Mutating a nanobody against a bacterial DUF1840 protein

The target is a bacterial DUF1840 domain-containing protein: MYKFKSKVTGDLIMLEPNGRQILNIIGKDESAATQGILLPEHMQAAIVALENAIAQDEAARQARAKQAQDQGETPQRPEGISLRLRATPFIAMLKRCQQADKEIVWGV

The starting nanobody, numbered sequentially rather than by an antibody scheme, is: QLQLVESGGGLVQAGGSLRLSCTASGSAGAMGWFRQGPGKEREFVAYIVIRSGDTYYADSVKGRFTISRDNAKNTLYLQMNSLKSEDTAVYYCAAIRRNTISGWVWGKGTRVTVSS

The two are predicted to dock like this:
């Protein structure tokens, strides 16, 4: 379990695979996989990275559905919960913490 | 670019005190201390956010350890009081870069052994 904490928001809890993917998308490496800090000056870049990854995930899901349809196959359901649904609460947290100039921490 | 050099580790009796130092060669947005006991994962001890001066402590060290910084010397300190055997670990200075989003920059570590 990841617990992302900030002084200006409630804690955001997510399963470990989701949290690792989100941290990887925003550019945190393995050294920050279990314990880390995201500073306010980094939050805009983190938001952009997540929005780009969401757009890529949606485009890929859309392309697979179209390919199946064009081949006369039953449209395949998306594997698991979309990145948009998994990342949206974290993006909201980033926006609030950026505005308040407060860091996000985990593993503390 | 950003490099961290720790010092101040050693052998100390339980109940004693020790101060760790970490000198940084560049600009950081946050600095802190982690520790790793034998066969254990590295864990947070304390950190300071450089711009705001806000500090955080792990529950296991709160009230006993104090993190501080000398801005003029670009040096981070960890004052460790009332040491216990469970504080035995390699202590690592760590920093978050100001200019790029990335993981921790780590020092080489300094060993602290607390004897009973």
């Amino acid at each position: 379990m990841y617990k992302f904490k900030s002084k200006v928001t409630g804690d955001l809890i997510m399963l470990e695979p989701n949290g690792r993917q989100i941290l990887n998308i925003i550019g945190k490496d393995e050294s920050a996989a279990t314990q880390g800090i995201l500073l306010p000056e980094h939050m805009q870049a983190a938001i952009v990275a997540l929005e780009n990854a969401i757009a890529q995930d949606e485009a890929a899901r859309q392309a697979r559905a179209k390919q199946a349809q064009d081949q006369g196959e039953t449209p395949q359901r998306p594997e698991g919960i979309s990145l948009r649904l998994r990342a949206t609460p974290f993006i909201a947290m980033l926006k609030r913490c950026q505005q308040a100039d407060k860091e996000i921490v985990w593993g503390v | 670019q950003l490099q961290l050099v720790e010092s101040g580790g050693g052998l100390v009796q339980a109940g004693g005190s020790l101060r760790l130092s970490c000198t940084a060669s560049g600009s950081a947005g946050a600095m802190g201390w982690f520790r790793q006991g034998p066969g254990k994962e590295r864990e947070f001890v304390a950190y300071i956010v450089i711009r705001s001066g806000d500090t955080y402590y792990a529950d296991s060290v709160k009230g006993r350890f104090t993190i501080s910084r000398d801005n003029a010397k670009n040096t981070l300190y960890l004052q460790m009081n009332s040491l216990k055997s469970e504080d035995t670990a390699v202590y690592y200075c760590a920093a978050i870069r100001r200019n790029t989003i990335s993981g921790w920059v780590w020092g080489k570590g300094t060993r602290v052994t607390v004897s009973s």

All structures and outcomes here are computed predictions, and real binding may differ.

If the binder takes on G29R/T100R, its complex with the target is predicted to form less readily. Arg29 reaches target Leu39 and forms a salt bridge with Glu41, both of which glycine only grazed. But Arg100 loses threonine's backbone hydrogen bond to target His42, and binder Ile96 and Trp104 shed packing contacts. Those losses seem to outweigh the new charge pair, and the starting design stays.

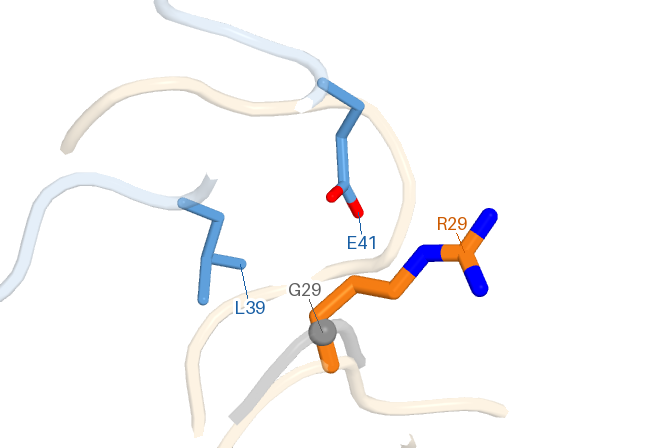
G29R beside target Leu39 and Glu41, with the old side chain gray, the new one orange and target residues blue. Dashes in these pictures mark polar contacts in a single prediction; only those that persist from model to model count as bonds in the text.

In the model, D54L/R97K appears to be neutral. Leu54 gives up aspartate's salt bridge with target Lys102, but also removes a negative charge beside target Glu103, so the effects may cancel. Lys97 keeps the hydrogen bond to target His42, as one might expect of a backbone contact. Neither mutation is kept.

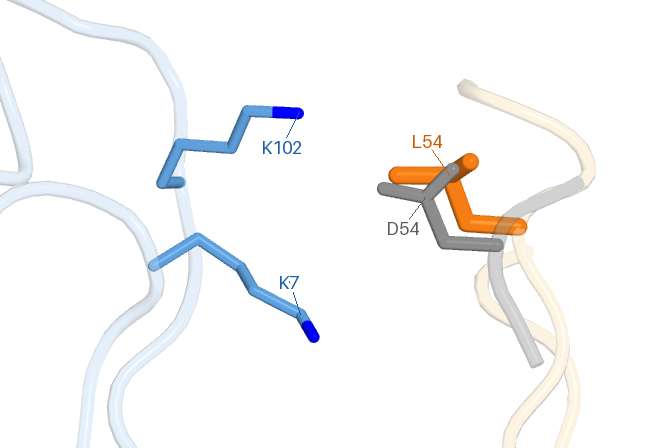
D54L near target Lys7 and Lys102.

With R51Y/I101L, predicted binding is greatly diminished. The variant removes Arg51, which pairs with target Glu41 and Asp101, and reshapes Ile101, which nestles among target Ile26, Leu38, His42 and Ala46. The model cannot place this binder reliably, so there are no new contacts to tell us which mutation does the harm.

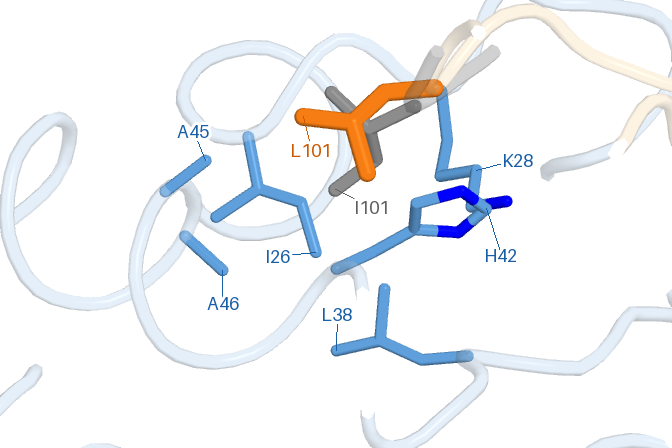
I101L among target Ile26, Leu38, His42 and Ala46.

Once R51K/D54R is made, the binder is expected to grip the target more tightly than the starting design does. Lys51 keeps the salt bridge to target Asp101 but drops the one to Glu41. The charge reversal at position 54 swaps partners: arginine pairs with target Glu103 and sits near the like-charged Lys102. Binder Tyr47 and Tyr56 gain packing against target Val108 and Val105, respectively, which may contribute. This becomes the best design so far.

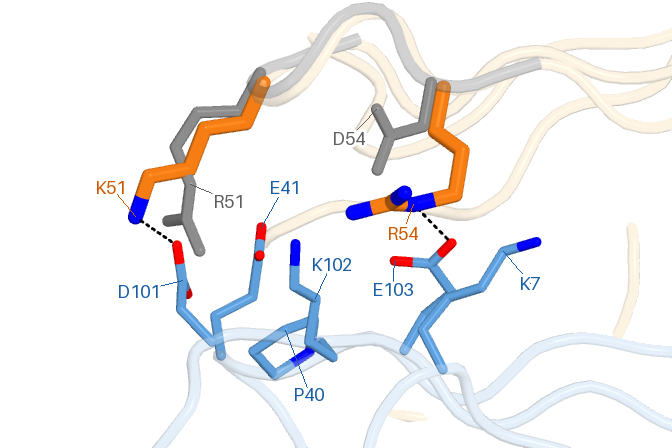
R51K and D54R with target Glu41, Asp101, Lys102 and Glu103.

If this design then receives S102A/G103A, the complex is predicted to form far less readily. Ala103 touches target Asp29, but Ala102 loses serine's backbone hydrogen bond to target Lys28, and binder Arg97 loses its bond to target His42. Even small side chain changes here may shift a loop that binds largely through its backbone.

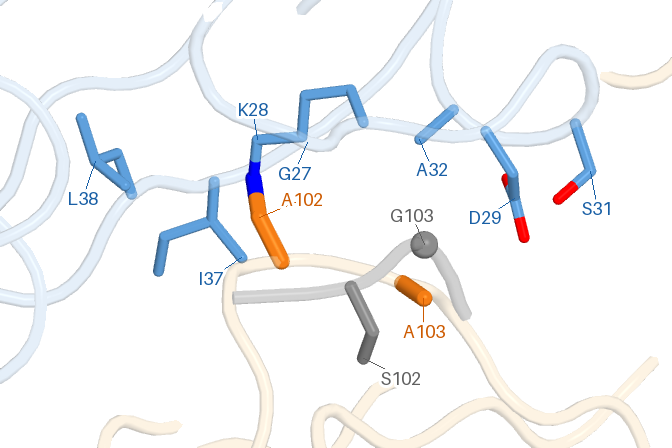
S102A and G103A near target Lys28, Asp29, Ala32 and Ile37.

By the prediction, R54W/W104L leaves binding about the same. Trp54 trades arginine's charge interactions for packing against target Lys7. Leu104 rests only on target Ser31, whereas tryptophan hydrogen bonded to Ser31 and Gln35 and covered Ala32, Gly36 and Ile37. New packing by binder Phe44 and Val49 may help compensate. The variant is not carried forward.

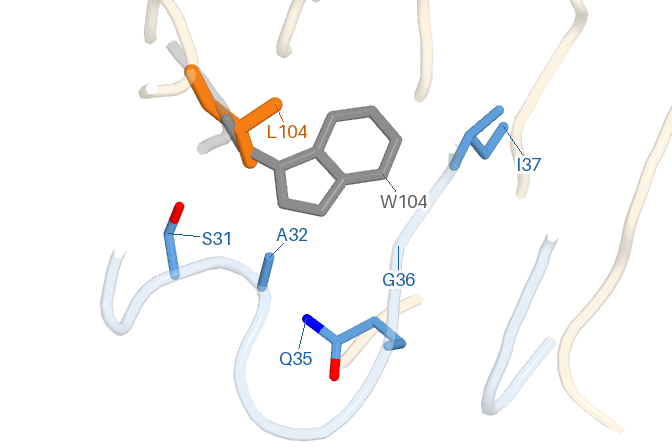
W104L beside target Ser31, Ala32, Gln35, Gly36 and Ile37.

For the V49R/Y56D variant, computed binding falls sharply. Val49 lay against target Glu103, while Tyr56 hydrogen bonded to that residue and packed against it and Val105. The new complex is too uncertain to interpret, though an aspartate beside target Glu103 would plausibly be repelled, and arginine needs much more room than valine.

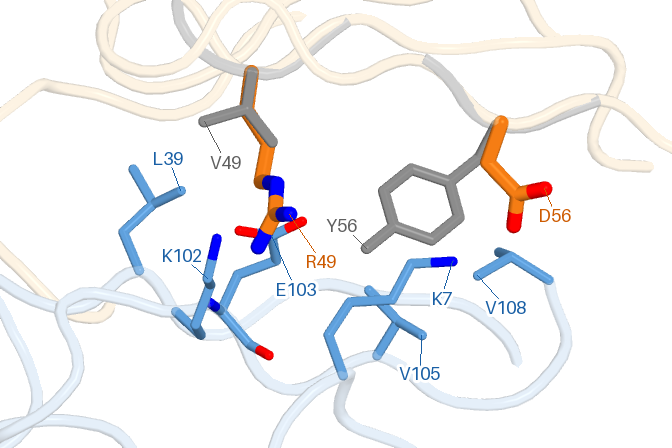
V49R and Y56D laid onto the earlier design's pose, near target Leu39, Glu103 and Val105.

Once R54Y/T100P is in place, the modelled grip is looser than that of the best design so far. Tyr54 replaces a salt bridge with packing against target Lys7 and Glu103, while nearby binder Tyr56 loses its packing. Pro100 no longer bonds to target His42. Proline restricts the backbone and has no amide hydrogen, so it may suit this loop poorly.

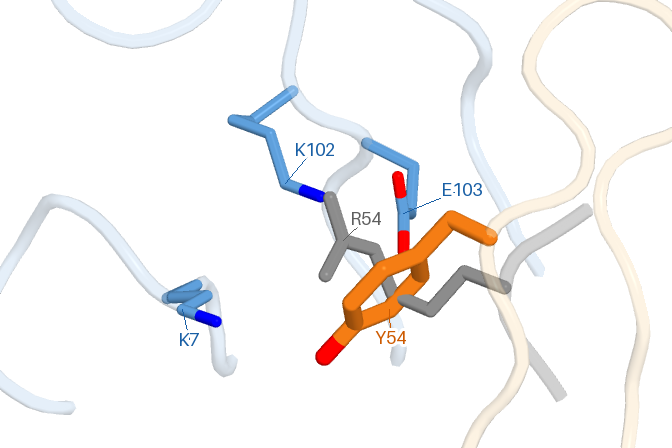
R54Y with target Lys7, Lys102 and Glu103.

If the binder undergoes K51H/G103L, the complex is expected to form much less readily. Histidine, usually uncharged, is a doubtful substitute for the lysine that pairs with target Asp101. Gly103 skims the target between Gly27 and Ala32, where leucine may not fit. Both ideas are inferences, since the model finds no dependable arrangement for this variant.

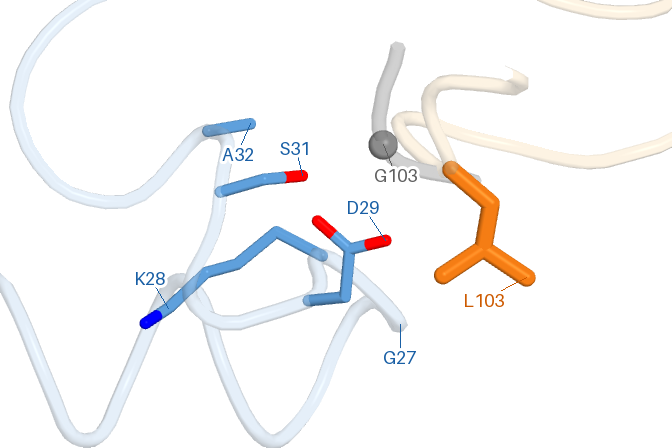
G103L alongside target Gly27, Lys28, Asp29, Ser31 and Ala32.

In the calculation, A30V/I101D appears to compromise binding. Val30 adds packing against target Ile37 and Leu39, and Asp101 gains a salt bridge to target Lys28 and a hydrogen bond to His42. However, isoleucine's contacts with target Ile26, Leu38, Ala45 and Ala46 vanish, as do two backbone bonds to His42. Polar contacts seem a poor exchange for covering that hydrophobic patch.

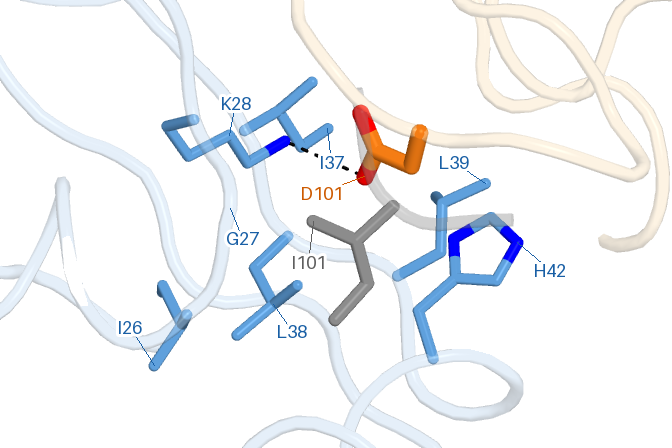
I101D among target Ile26, Lys28, Leu38 and His42.

With R54S/I96R, predicted binding is much weaker. Ser54 holds target Glu103 by a hydrogen bond in place of a salt bridge. Arg96 abandons isoleucine's packing against target Leu39 and brings a positive charge close to target Lys28, while binder Arg98 loses its salt bridge to target Glu41. Swapping a hydrophobic contact for repulsion is a likely cause, though the two mutations are not separated.

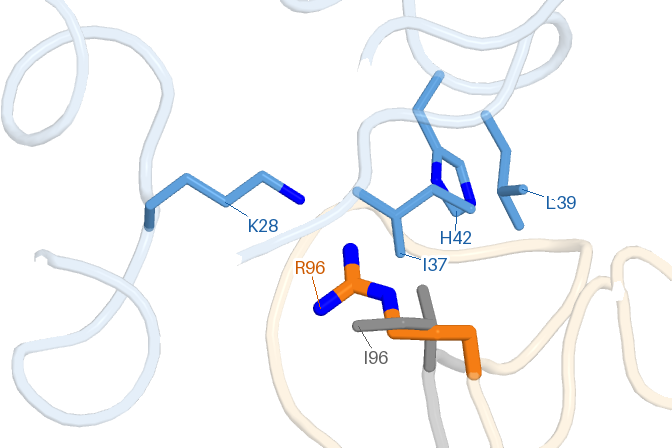
I96R near target Lys28, Ile37, Leu39 and His42.

After Y56W/R97T, the binder is expected to hold on more loosely than the best design so far. Trp56 spreads over target Lys5, Lys7, Val105 and Val108 but loses tyrosine's hydrogen bond to Glu103, which binder Tyr47 now engages. Thr97 retains the backbone bond to target His42. These mixed changes offer no clear explanation.

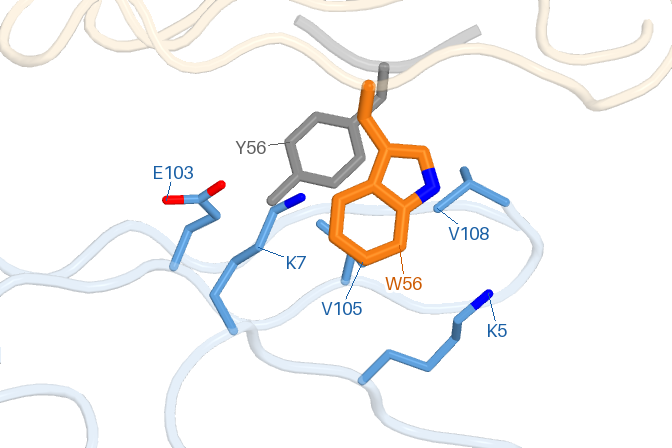
Y56W with target Lys5, Lys7, Glu103, Val105 and Val108.

If R54W/I101Y is introduced, the complex is predicted to form far less readily. Trp54 again lies against target Lys7, as it did in a neutral variant, so suspicion falls on Tyr101. It touches only target Lys28 and His42, leaving the hydrophobic residues that isoleucine covered. The ring may be too large to settle there, and binder Ile96 and Arg97 lose contacts too.

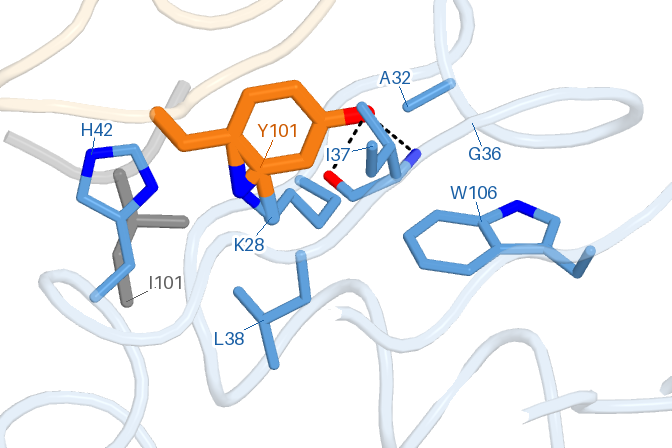
I101Y near target Lys28, Ile37, Leu38 and His42.

According to the model, R98N/S102E weakens binding. Both positions keep their backbone hydrogen bonds, but Asn98 lacks arginine's salt bridge to target Glu41, and Glu102 puts a negative charge beside target Asp29. Binder Lys51 also parts from target Asp101. Making the loop more negative probably suits these acidic neighbors badly.

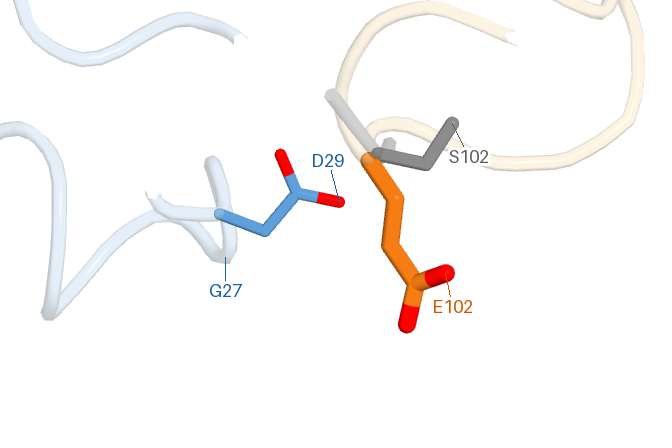
S102E beside target Gly27 and Asp29.

In the R54S/T100S variant, predicted binding is enhanced. Ser54 hydrogen bonds to target Glu103 without putting a positive charge near Lys102. Ser100 preserves the backbone bond to target His42 that arginine and proline lost. Elsewhere, binder Tyr47 takes over Tyr56's hydrogen bond to target Glu103, and binder Lys51 loses its salt bridge. This is now the best design so far, which also points to I96R as the trouble in R54S/I96R.

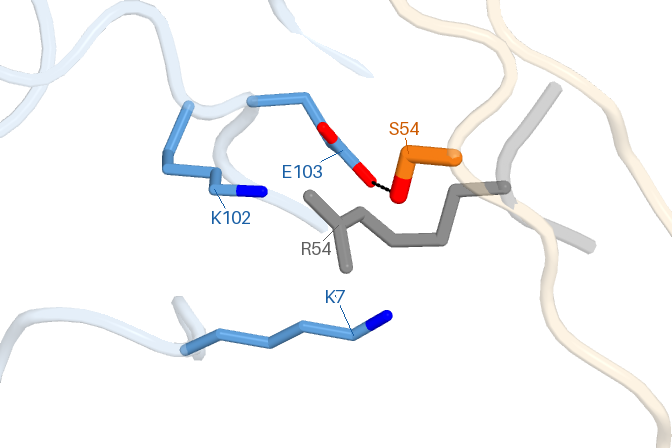
R54S with target Lys7, Lys102 and Glu103.

Once Y47F/K51R is added, the binder is expected to grip more tightly still. Arg51 bridges both target Glu41 and Asp101, where lysine had been left without a stable partner. Phe47, lacking the hydroxyl, leaves target Glu103 and sits against Ile37, Val105 and Val108, a natural setting for a nonpolar ring. Binder Tyr56 regains its bond to target Glu103 as Ser54 lets go. Both mutations are carried forward.

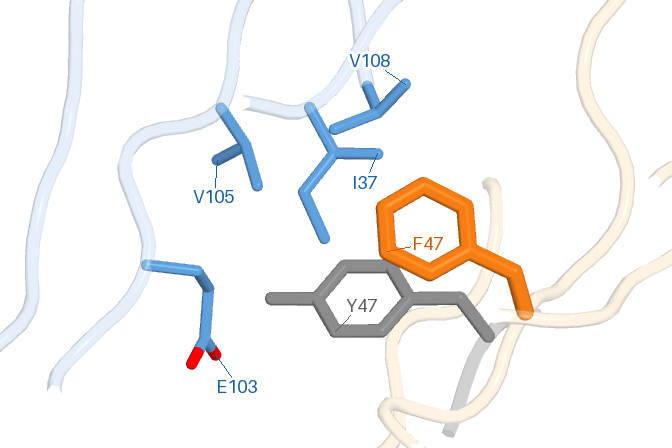
Y47F among target Ile37, Glu103, Val105 and Val108.

If the binder then takes R51K/W104T, the modelled complex forms far less readily. Lys51 keeps only the bridge to target Asp101. Thr104 merely brushes target Ser31, giving up tryptophan's hydrogen bonds and broad packing, and binder Ser102 loses its bond to target Lys28. Lysine at 51 was tolerated earlier, as was leucine at 104, so threonine may simply be too small or polar.

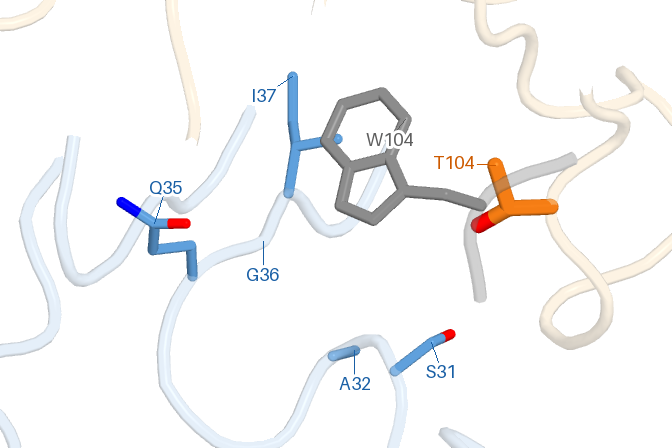
W104T beside target Ser31, Ala32, Gln35, Gly36 and Ile37.

In the prediction, A30M/V49Y appears to compromise binding severely. Ala30 sat against target Ile37 and Val49 against target Glu103, and both replacements are much bulkier. Crowding is plausible, but the model gives no trustworthy structure in which to check it.

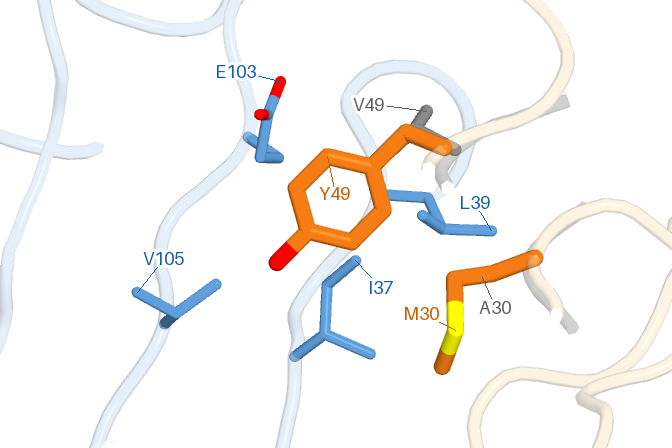
A30M and V49Y near target Ile37, Leu39, Glu103 and Val105.

The best design overall differs from the start by Y47F/D54S/T100S and is predicted to bind far better. Its sequence is: QLQLVESGGGLVQAGGSLRLSCTASGSAGAMGWFRQGPGKEREFVAFIVIRSGSTYYADSVKGRFTISRDNAKNTLYLQMNSLKSEDTAVYYCAAIRRNSISGWVWGKGTRVTVSS

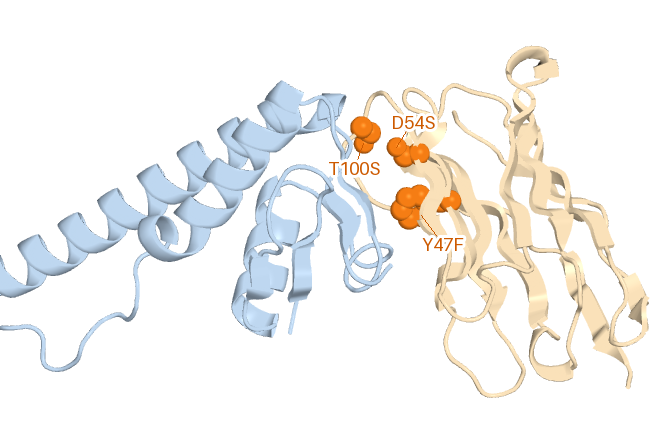
The final complex, with the target pale blue, the binder pale orange and the side chains that differ from the start as orange spheres.

Against this target, the predictions favor a binder whose loop at positions 96 to 104 makes backbone hydrogen bonds to target His42, Lys28, Asp29 and Ser31. That goes with small residues, Ser100, Ser102 and Gly103, set between hydrophobic anchors. Binder Ile96 covers target Leu39, Ile101 fits the patch around target Ile26, Leu38 and Ala46, and Trp104 lies over target Gly36 and Ile37, although leucine at 104 is tolerated in one pairing.

The predictions also favor aromatic rings at binder positions 47 and 56 around target Val105, with Tyr56 bonding to target Glu103. Arginines at binder positions 51 and 98 meet target Glu41, the former also reaching Asp101. Binder position 54, between opposite charges, accepts varied side chains, and neutral serine serves well.

The changes to avoid, judging from paired mutations, are charged or aromatic residues at binder position 101, arginine at 96, proline or arginine at 100, alanine or glutamate at 102, threonine at 104, and added bulk at 49 or 103. In these models, a new contact seldom pays for disturbing the loop's backbone bonds.